# Fitting a minibinder to a histidine phosphatase family protein

A binder at this site faces a mixed chemical problem. Greasy side chains need cover from water, backbone groups need hydrogen-bond partners, and nearby charges are costly to bury unpaired. The target is a histidine phosphatase family protein from Deinococcus soli, possibly a single domain of it, and the binder has 66 residues. Every structure and binding outcome here is computed, not measured.

Target sequence: MTDGAVPDGAVTGAPLHLTLVRHGATDWNGAGRWQGWSDTPLGAVGEAQAARLRPRLAGRSFDRVFSSDLARAARTAELSLPAGTPLTLDVRLRELHFGVFEGVTTDEVLGDDRYARWQLDPWGTPAPDGESLSQVGARLRDWAGELPGGRVIAFTHSGATDTGA

Starting binder: MTDLLEIVAKLERASPPNHGDPNRERIANALLKAKAVMVLADDKEEGEKIFEEILKKAEIEFEELQ

Here is the predicted structure of the unmutated complex.
């Protein structure tokens, strides 16, 4: 269970080094549609991007490999790493849950009064049917607090309309 | 336009205490700040620049897809 029990759950041992990868492009990225927790698949452009990442990761070693459980992130990980690489899927690595704004184009979101209201306090106020930034922060802190020492790579998300262009 | 640097500074000050080691706290705070910038940026290019700087300062390697 533990190699040198630490009362507060702190990890001792090798220093932690984190490598972060944003998922490849989806068709919703190309269409300017907000995704959040909508489980959109990695698109053909995204698969090519992941395939081009693979040789850059070859020859590097990682002690742990994490991914958001959303398909676009997990598929990026599968294509970027050797076949059979153990992959820990973790819901805490998901994108912010954009709730009612998911599937809507950026122009339509920016014209929505609910979005304007959400922006007054996105830290404390969840997107309707979605999450606040404080909720995302809490789950990211929980995830990071559980990381072992060593070299870690994580496949995740970075924003509502993350484009591959 | 939202002042992304001011938002990042406020988030840094508002982060709850972490009982883990400083390295994990540094990573968690950077991930939150980077997320907030990308969620809130009106100017995508400016947001990406600040996102990358946050990760660099936290010593998080970012493998950009080509």
């Amino acid at each position: 269970m533990t190699d040198g029990a630490v009362p507060d759950g702190a990890v001792t041992g090798a220093p932690l080094h984190l490598t972060l990868v944003r998922h490849g492009a989806t068709d919703w990225n190309g269409a300017g549609r907000w995704q959040g927790w909508s489980d959109t698949p990695l698109g053909a452009v995204g698969e090519a991007q992941a395939a081009r990442l693979r040789p850059r990761l070859a020859g590097r070693s990682f002690d742990r490999v994490f991914s958001s459980d959303l398909a676009r992130a997990a598929r990026t990980a599968e294509l970027s790493l050797p076949a059979g690489t153990p992959l820990t899927l973790d819901v805490r690595l998901r994108e912010l849950h954009f709730g009612v704004f998911e599937g809507v184009t950026t122009d339509e979101v920016l014209g929505d009064d609910r979005y304007a209201r959400w922006q007054l306090d996105p830290w404390g106020t969840p997107a309707p049917d979605g999450e606040s930034l404080s909720q995302v922060g809490a789950r990211l802190r929980d995830w990071a607090g559980e990381l072992p020492g060593g070299r870690v790579i994580a496949f995740t998300h970075s924003g509502a309309t993350d484009t591959g262009a | 336009m939202t002042d992304l640097l001011e938002i990042v500074a406020k988030l840094e000050r508002a982060s709850p205490p972490n009982h883990g080691d400083p390295n994990r706290e540094r990573i968690a705070n950077a991930l939150l700040k980077a997320k907030a910038v990308m969620v809130l940026a009106d100017d995508k290019e400016e947001g990406e620049k600040i996102f990358e700087e946050i990760l660099k300062k936290a010593e998080i390697e970012f493998e950009e897809l080509q």

Each variant is built on the baseline, the best design so far, and its mutations carry forward only if it becomes the new baseline. Mutated residues always belong to the binder, and the partners they touch belong to the target.

## The second helix and the tail

Binder L11 rests on target W123, and L31 on L20 and W143. R24 touches L16, A144 and G145 and hydrogen-bonds to the backbone of L147 and P148, while K44 grazes T161 and T163. Would the L11V, R24M, L31Y, K44S variant bind less well than the baseline?

Prediction: Yes, less well. V11 keeps its contact, S44 has none, and Y31 gains a hydrogen bond to T156. Methionine cannot supply arginine's hydrogen bonds to the target backbone, a plausible cost.

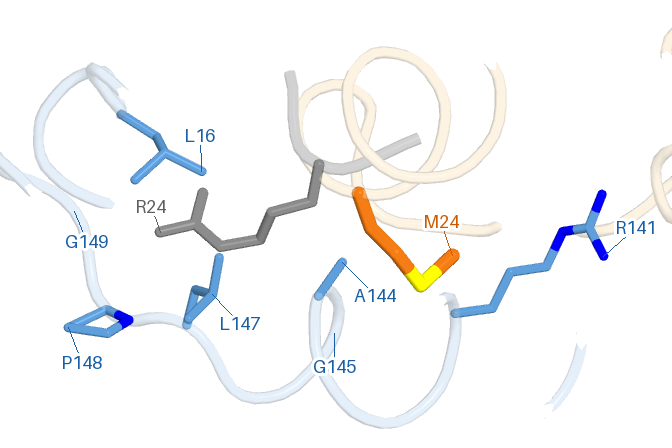
R24M near target A144, L147 and P148, with the old side chain gray, the new one orange and target residues blue. Dashes in these pictures mark polar contacts in a single prediction; the text goes by what most predictions agree on, which may be fewer bonds.

Binder S15 and N18 brush target R141, E59 brushes L18, and L65 nestles among V21, H23, Q49 and L53. Do S15T, N18Y, E59K and L65A make this binder stickier?

Prediction: No, about equally sticky. A65 keeps only Q49 of those partners but forms a backbone hydrogen bond with R22, and Y18 settles against R141 and G145. Gains may offset losses.

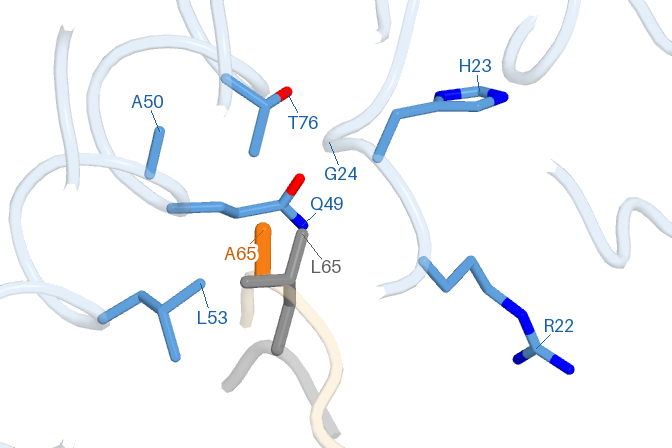
L65A beside target R22, H23, Q49 and L53.

Binder E63 pairs with the backbone of target L20, touches T19, L53 and L57, and forms salt bridges with R56 and R60. L11 meets W123, while E25 and K44 make only glancing contact. What happens to binding with L11I, E25G, K44L and E63V?

Prediction: It probably stays level. I11 still meets W123. V63 retains only the backbone bond, suggesting that its salt bridges are dispensable.

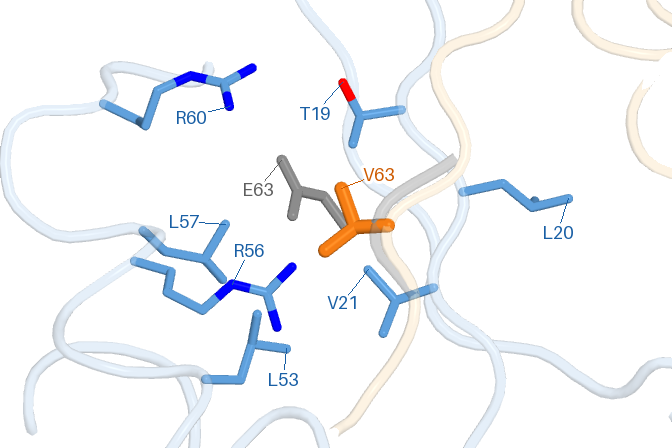
E63V near target L20, R56 and R60.

Binder I27 covers target L16 and L18. P16 skims R141, E59 skims L18, and N23 has no lasting partner. Is the P16I, N23S, I27T, E59V variant going to bind worse?

Prediction: Yes, far worse. T27 loses L18, V59 merely grazes A5 and V6, and binder F51 leaves S158. A smaller, polar residue at 27 may be a poor cover for leucines.

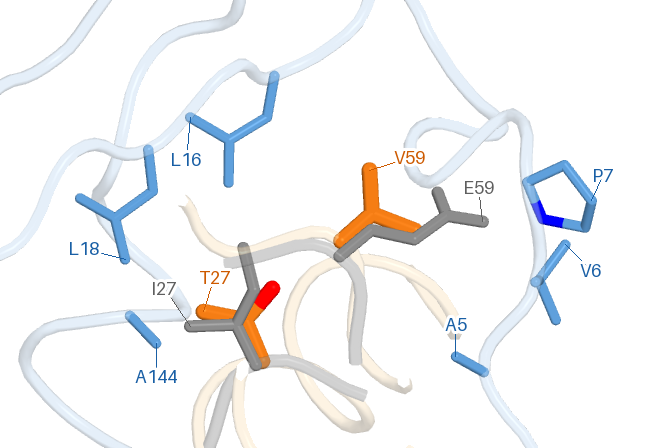
I27T and E59V with target A5, V6, L16 and L18.

Binder K35 forms a salt bridge with target E95 and hydrogen-bonds to the H157 backbone. I60 lies on L18, and P16 skims R141. What do P16T, K35R and I60E do to the strength of the complex?

Prediction: They weaken it greatly. No reliable arrangement emerges, so contacts cannot explain why. Arginine may fit poorly in lysine's place, or glutamate may put a charge against leucine.

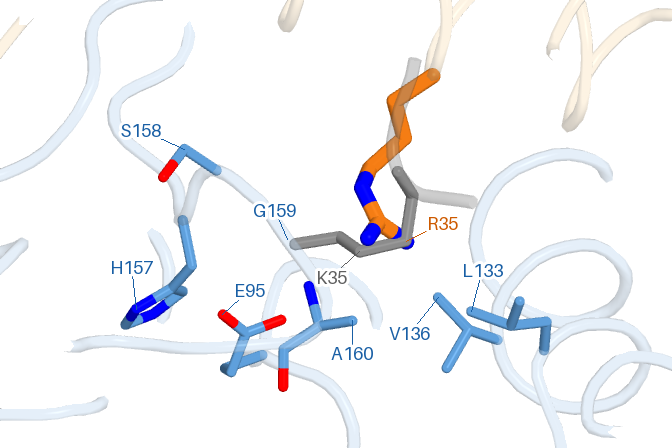
K35R with target E95, V136 and H157.

Binder I27 and L55 cover a target strand, the first at L16 and L18, the second at L20, while K44 grazes T161. True or false: I27A, K44R and L55I make a weaker binder.

Prediction: True, it becomes weaker. A27 and I55 hardly reach those leucines, and R44 stays peripheral. Looser hydrophobic packing is a likely cause.

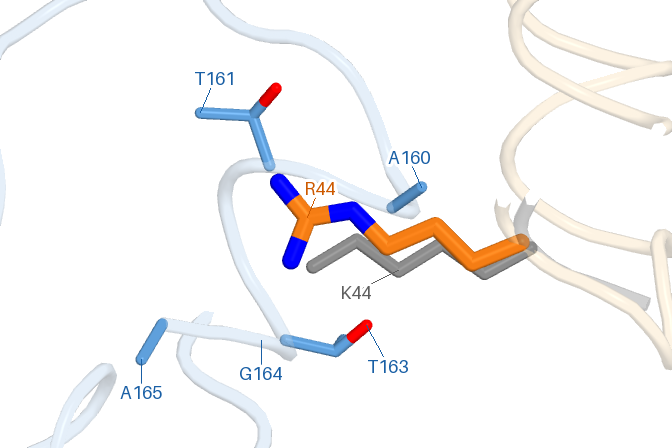
K44R near target T161, T163 and A165.

## The central helix face and the strand pairing

Binder A28 touches target R141, L32 touches W123 and G137, and K35 pairs with E95. D21 has no regular partner. Would the D21N, A28I, L32I, K35F variant bind less well than the baseline?

Prediction: No, about as well. I28 adds A144, and I32 keeps its partners. F35 gives up lysine's polar bonds but reaches L96, L133, V136 and L140, so nonpolar burial may compensate.

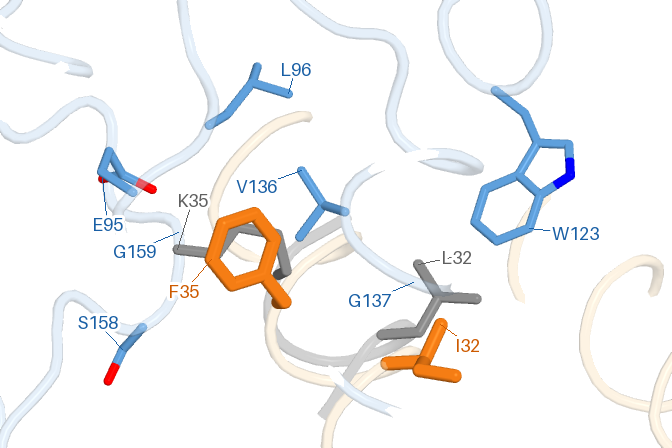
K35F and L32I among target E95, L96, W123 and V136.

Binder E61 pairs with the backbone of target L18 and L20, touches H17, hydrogen-bonds to T19 and forms a salt bridge with R60. L31 meets L20 and W143, and D21 is free. Do D21F, L31I and E61D make the binder stickier?

Prediction: No, about equally sticky. D61 preserves the backbone pairing and salt bridge, I31 lies on L20 and L140, and F21 finds no partner. The essential chemistry seems intact.

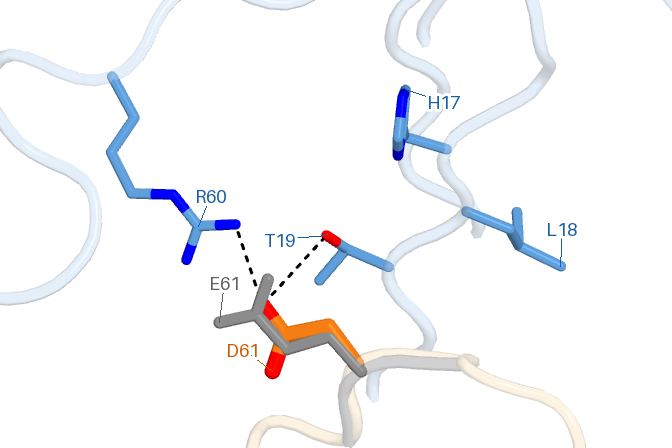
E61D beside target H17, L18, T19 and R60.

Binder L31 and L65 sit against greasy target residues, including L20 and L53 respectively. E25 grazes R141, and N23 is free. What happens to binding with N23S, E25W, L31Q and L65V?

Prediction: It probably deteriorates sharply. The binder cannot be placed with confidence, leaving no contacts to interpret. Polar glutamine in the hydrophobic setting of position 31 is one suspect.

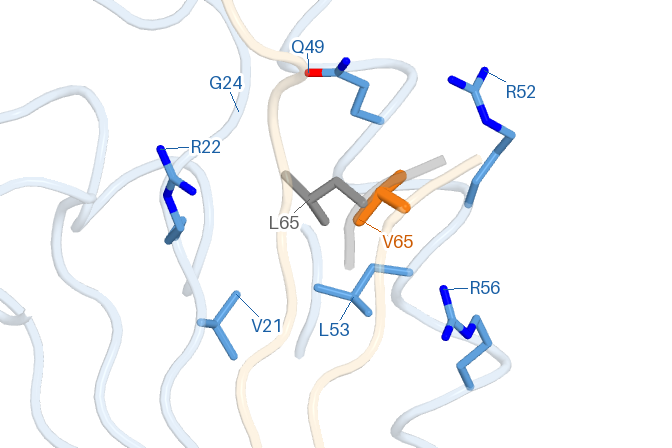
L65V near target V21, Q49 and L53.

Binder R24 and E63 both hydrogen-bond to the target backbone, whereas P16 and E59 touch only lightly. Is the P16L, R24S, E59Y, E63D variant going to bind worse?

Prediction: Yes, much worse. The binder shifts, and none of the new residues holds a steady contact. Serine is probably too short to replace arginine, though the other mutations may contribute.

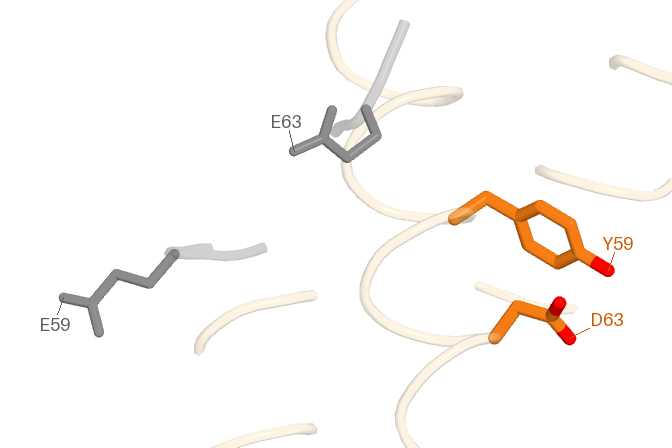
E63D and E59Y, with the old binder laid onto the new pose and no target residue near enough to draw.

Binder E48 forms a salt bridge with target R22 but lies near the like-charged D162. E63 pairs with R56 and R60, and K44 grazes T161 and T163. What do K44Q, E48Q and E63M do to the strength of the complex?

Prediction: Nothing notable. Q48 hydrogen-bonds to R22, while M63 keeps the L20 backbone bond and lies against T19, L53, R56 and L57. Neutral contacts appear able to replace these charges.

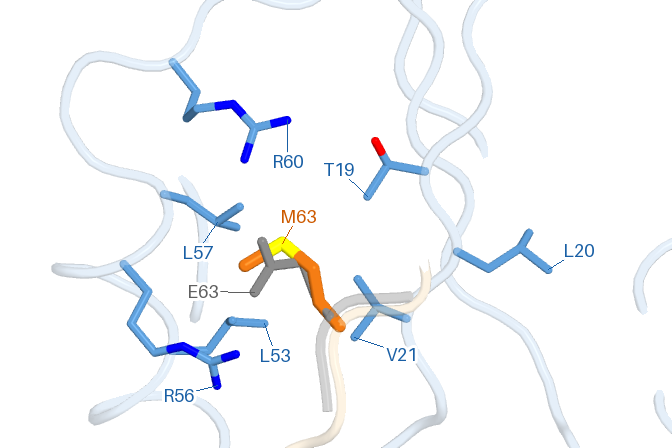
E63M among target T19, L53, R56 and L57.

## The aromatic patch and the flanking loops

Binder V39 rests on target F98 and W118. S15 brushes R141, and H19 has no stable partner. True or false: S15M, H19S and V39T make a weaker binder.

Prediction: False, it becomes stronger, and this variant is the new baseline. T39 keeps the aromatic contacts and adds a hydrogen bond to the A160 backbone, while binder M15 and P16 settle on W123. Either gain could help: threonine offers a hydroxyl within valine's shape, and flexible methionine suits an aromatic face.

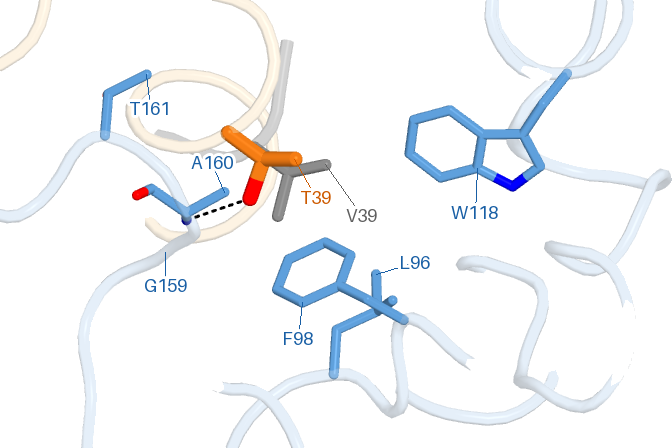
V39T beside target F98, W118 and A160.

Binder R24 now bonds to the backbone of target A14, L147 and P148. K44 touches T161, I60 touches L18, and E63 pairs with the L20 backbone. Would the R24Y, K44Y, I60L, E63P variant bind less well than the baseline?

Prediction: Yes, far less well. There is no dependable structure to inspect. Proline lacks the backbone NH used in strand pairing, and tyrosine cannot reproduce arginine's bonding, so both are suspects.

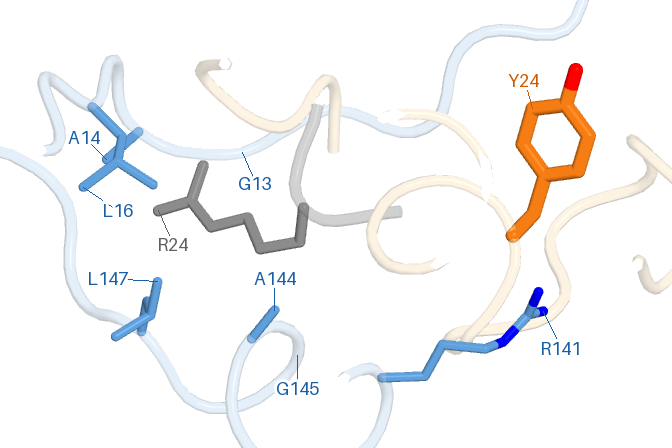
R24Y near target A14, A144 and L147, with the variant laid onto the earlier design's pose.

Binder M38 touches target S158 and D162, and its backbone bonds to T161. D21 grazes G13, and P22 is free. Do D21E, P22R and M38L make the binder stickier?

Prediction: No, less sticky. Positions 21 and 22 hold no contacts, L38 retains only S158, and binder T39 no longer rests on A160. Branched leucine may fit this target loop less well than methionine.

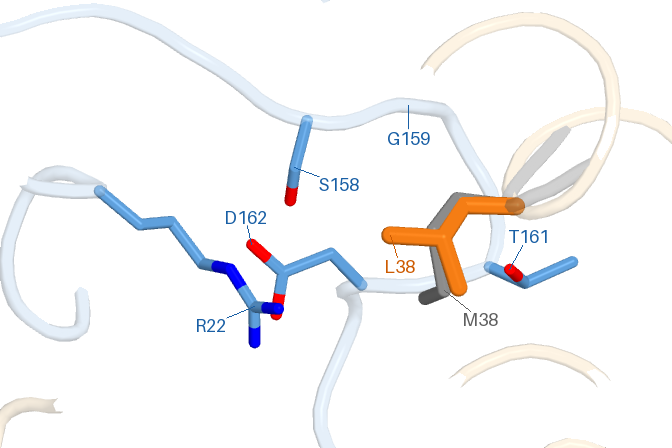
M38L near target S158, T161 and D162.

Binder L40 leans on target W118, while T2, N23 and I50 have no lasting partners. What happens to binding with T2I, N23Q, L40F and I50V?

Prediction: It probably improves, and this variant becomes the baseline. F40 spans Y115, W118, Q119 and P122, and Q23 touches L16 and hydrogen-bonds to its backbone. I2 only grazes Q119 and V50 makes no contact, so the broader ring and longer amide are the likeliest contributors.

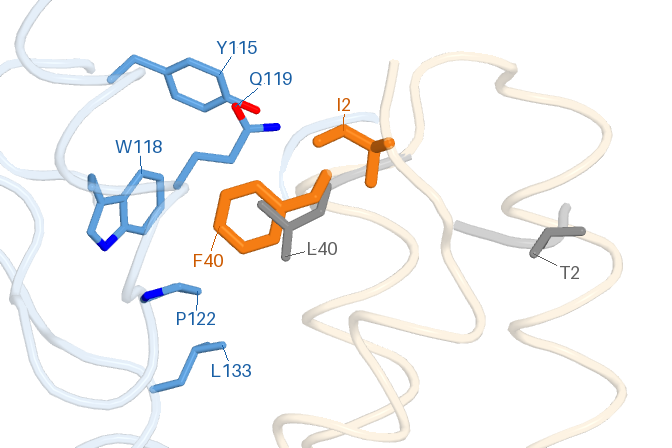
L40F and T2I with target Y115, W118, Q119 and P122.

Binder Q23 holds target L16, E25 now forms a salt bridge with R141, and F51 lies on S158. Is the Q23Y, E25Y, F51S variant going to bind worse?

Prediction: Yes, far worse. The binder changes position, Y23 lands on R22, and Y25 and S51 lose touch with the target. Removing polar bonds and a bulky ring together may undermine the original fit.

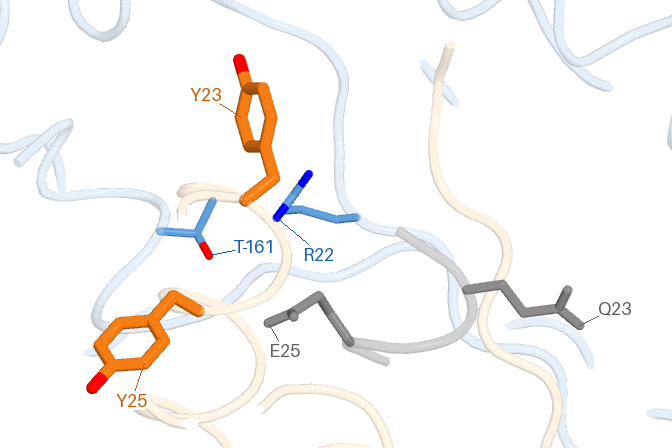
Q23Y and E25Y with target R22 and T161, the old binder laid onto the new pose.

Binder A14 touches target W123, P17 skims R141, K35 pairs with E95, and F62 lies against R22. What do A14L, P17Y, K35Y and F62D do to the strength of the complex?

Prediction: They weaken it. Y35 trades the salt bridge for a bond to the L93 backbone, and D62 gains a salt bridge with R22. L14 keeps W123, but binder P16 loses it and L11 leaves L133. These mixed changes single out no cause.

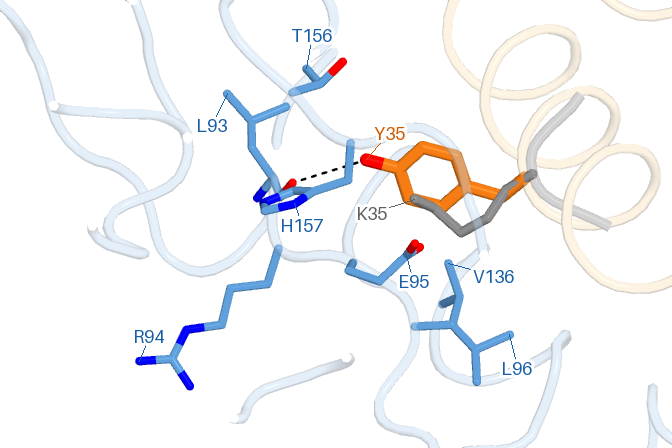
K35Y among target L93, E95, V136 and H157.

## The whole interface

The best design carries T2I, S15M, H19S, N23Q, V39T, L40F and I50V. Its interface is confidently modelled, and it is predicted to bind better than the start.

Final binder: MIDLLEIVAKLERAMPPNSGDPQRERIANALLKAKAVMTFADDKEEGEKVFEEILKKAEIEFEELQ

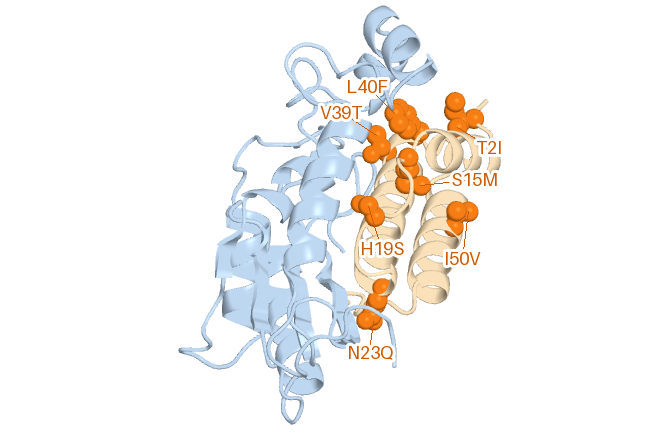
The final complex, with the target pale blue, the binder pale orange and side chains that differ from the start as orange spheres.

Because the mutations come in groups, lessons about single positions are inferences. The predictions favor a second helix with arginine at 24 to bond to the target backbone, and aliphatic residues at 27 and 31 to cover target L16, L18 and L20. Position 35 accepts lysine or phenylalanine. They also favor methionine at 15 and phenylalanine at 40 against the target's aromatic rings, methionine at 38, and glutamine at 23 and threonine at 39 as further partners for its backbone.

In the binder's tail, backbone pairing at 61 and 63 appears worth preserving, while the charge at 63 seems optional. The changes to avoid, each seen in variants predicted to bind less well, include replacing R24, shrinking I27 or F51, polar groups at 31, arginine or tyrosine at 35, a charge at 60, and proline or aspartate at 63.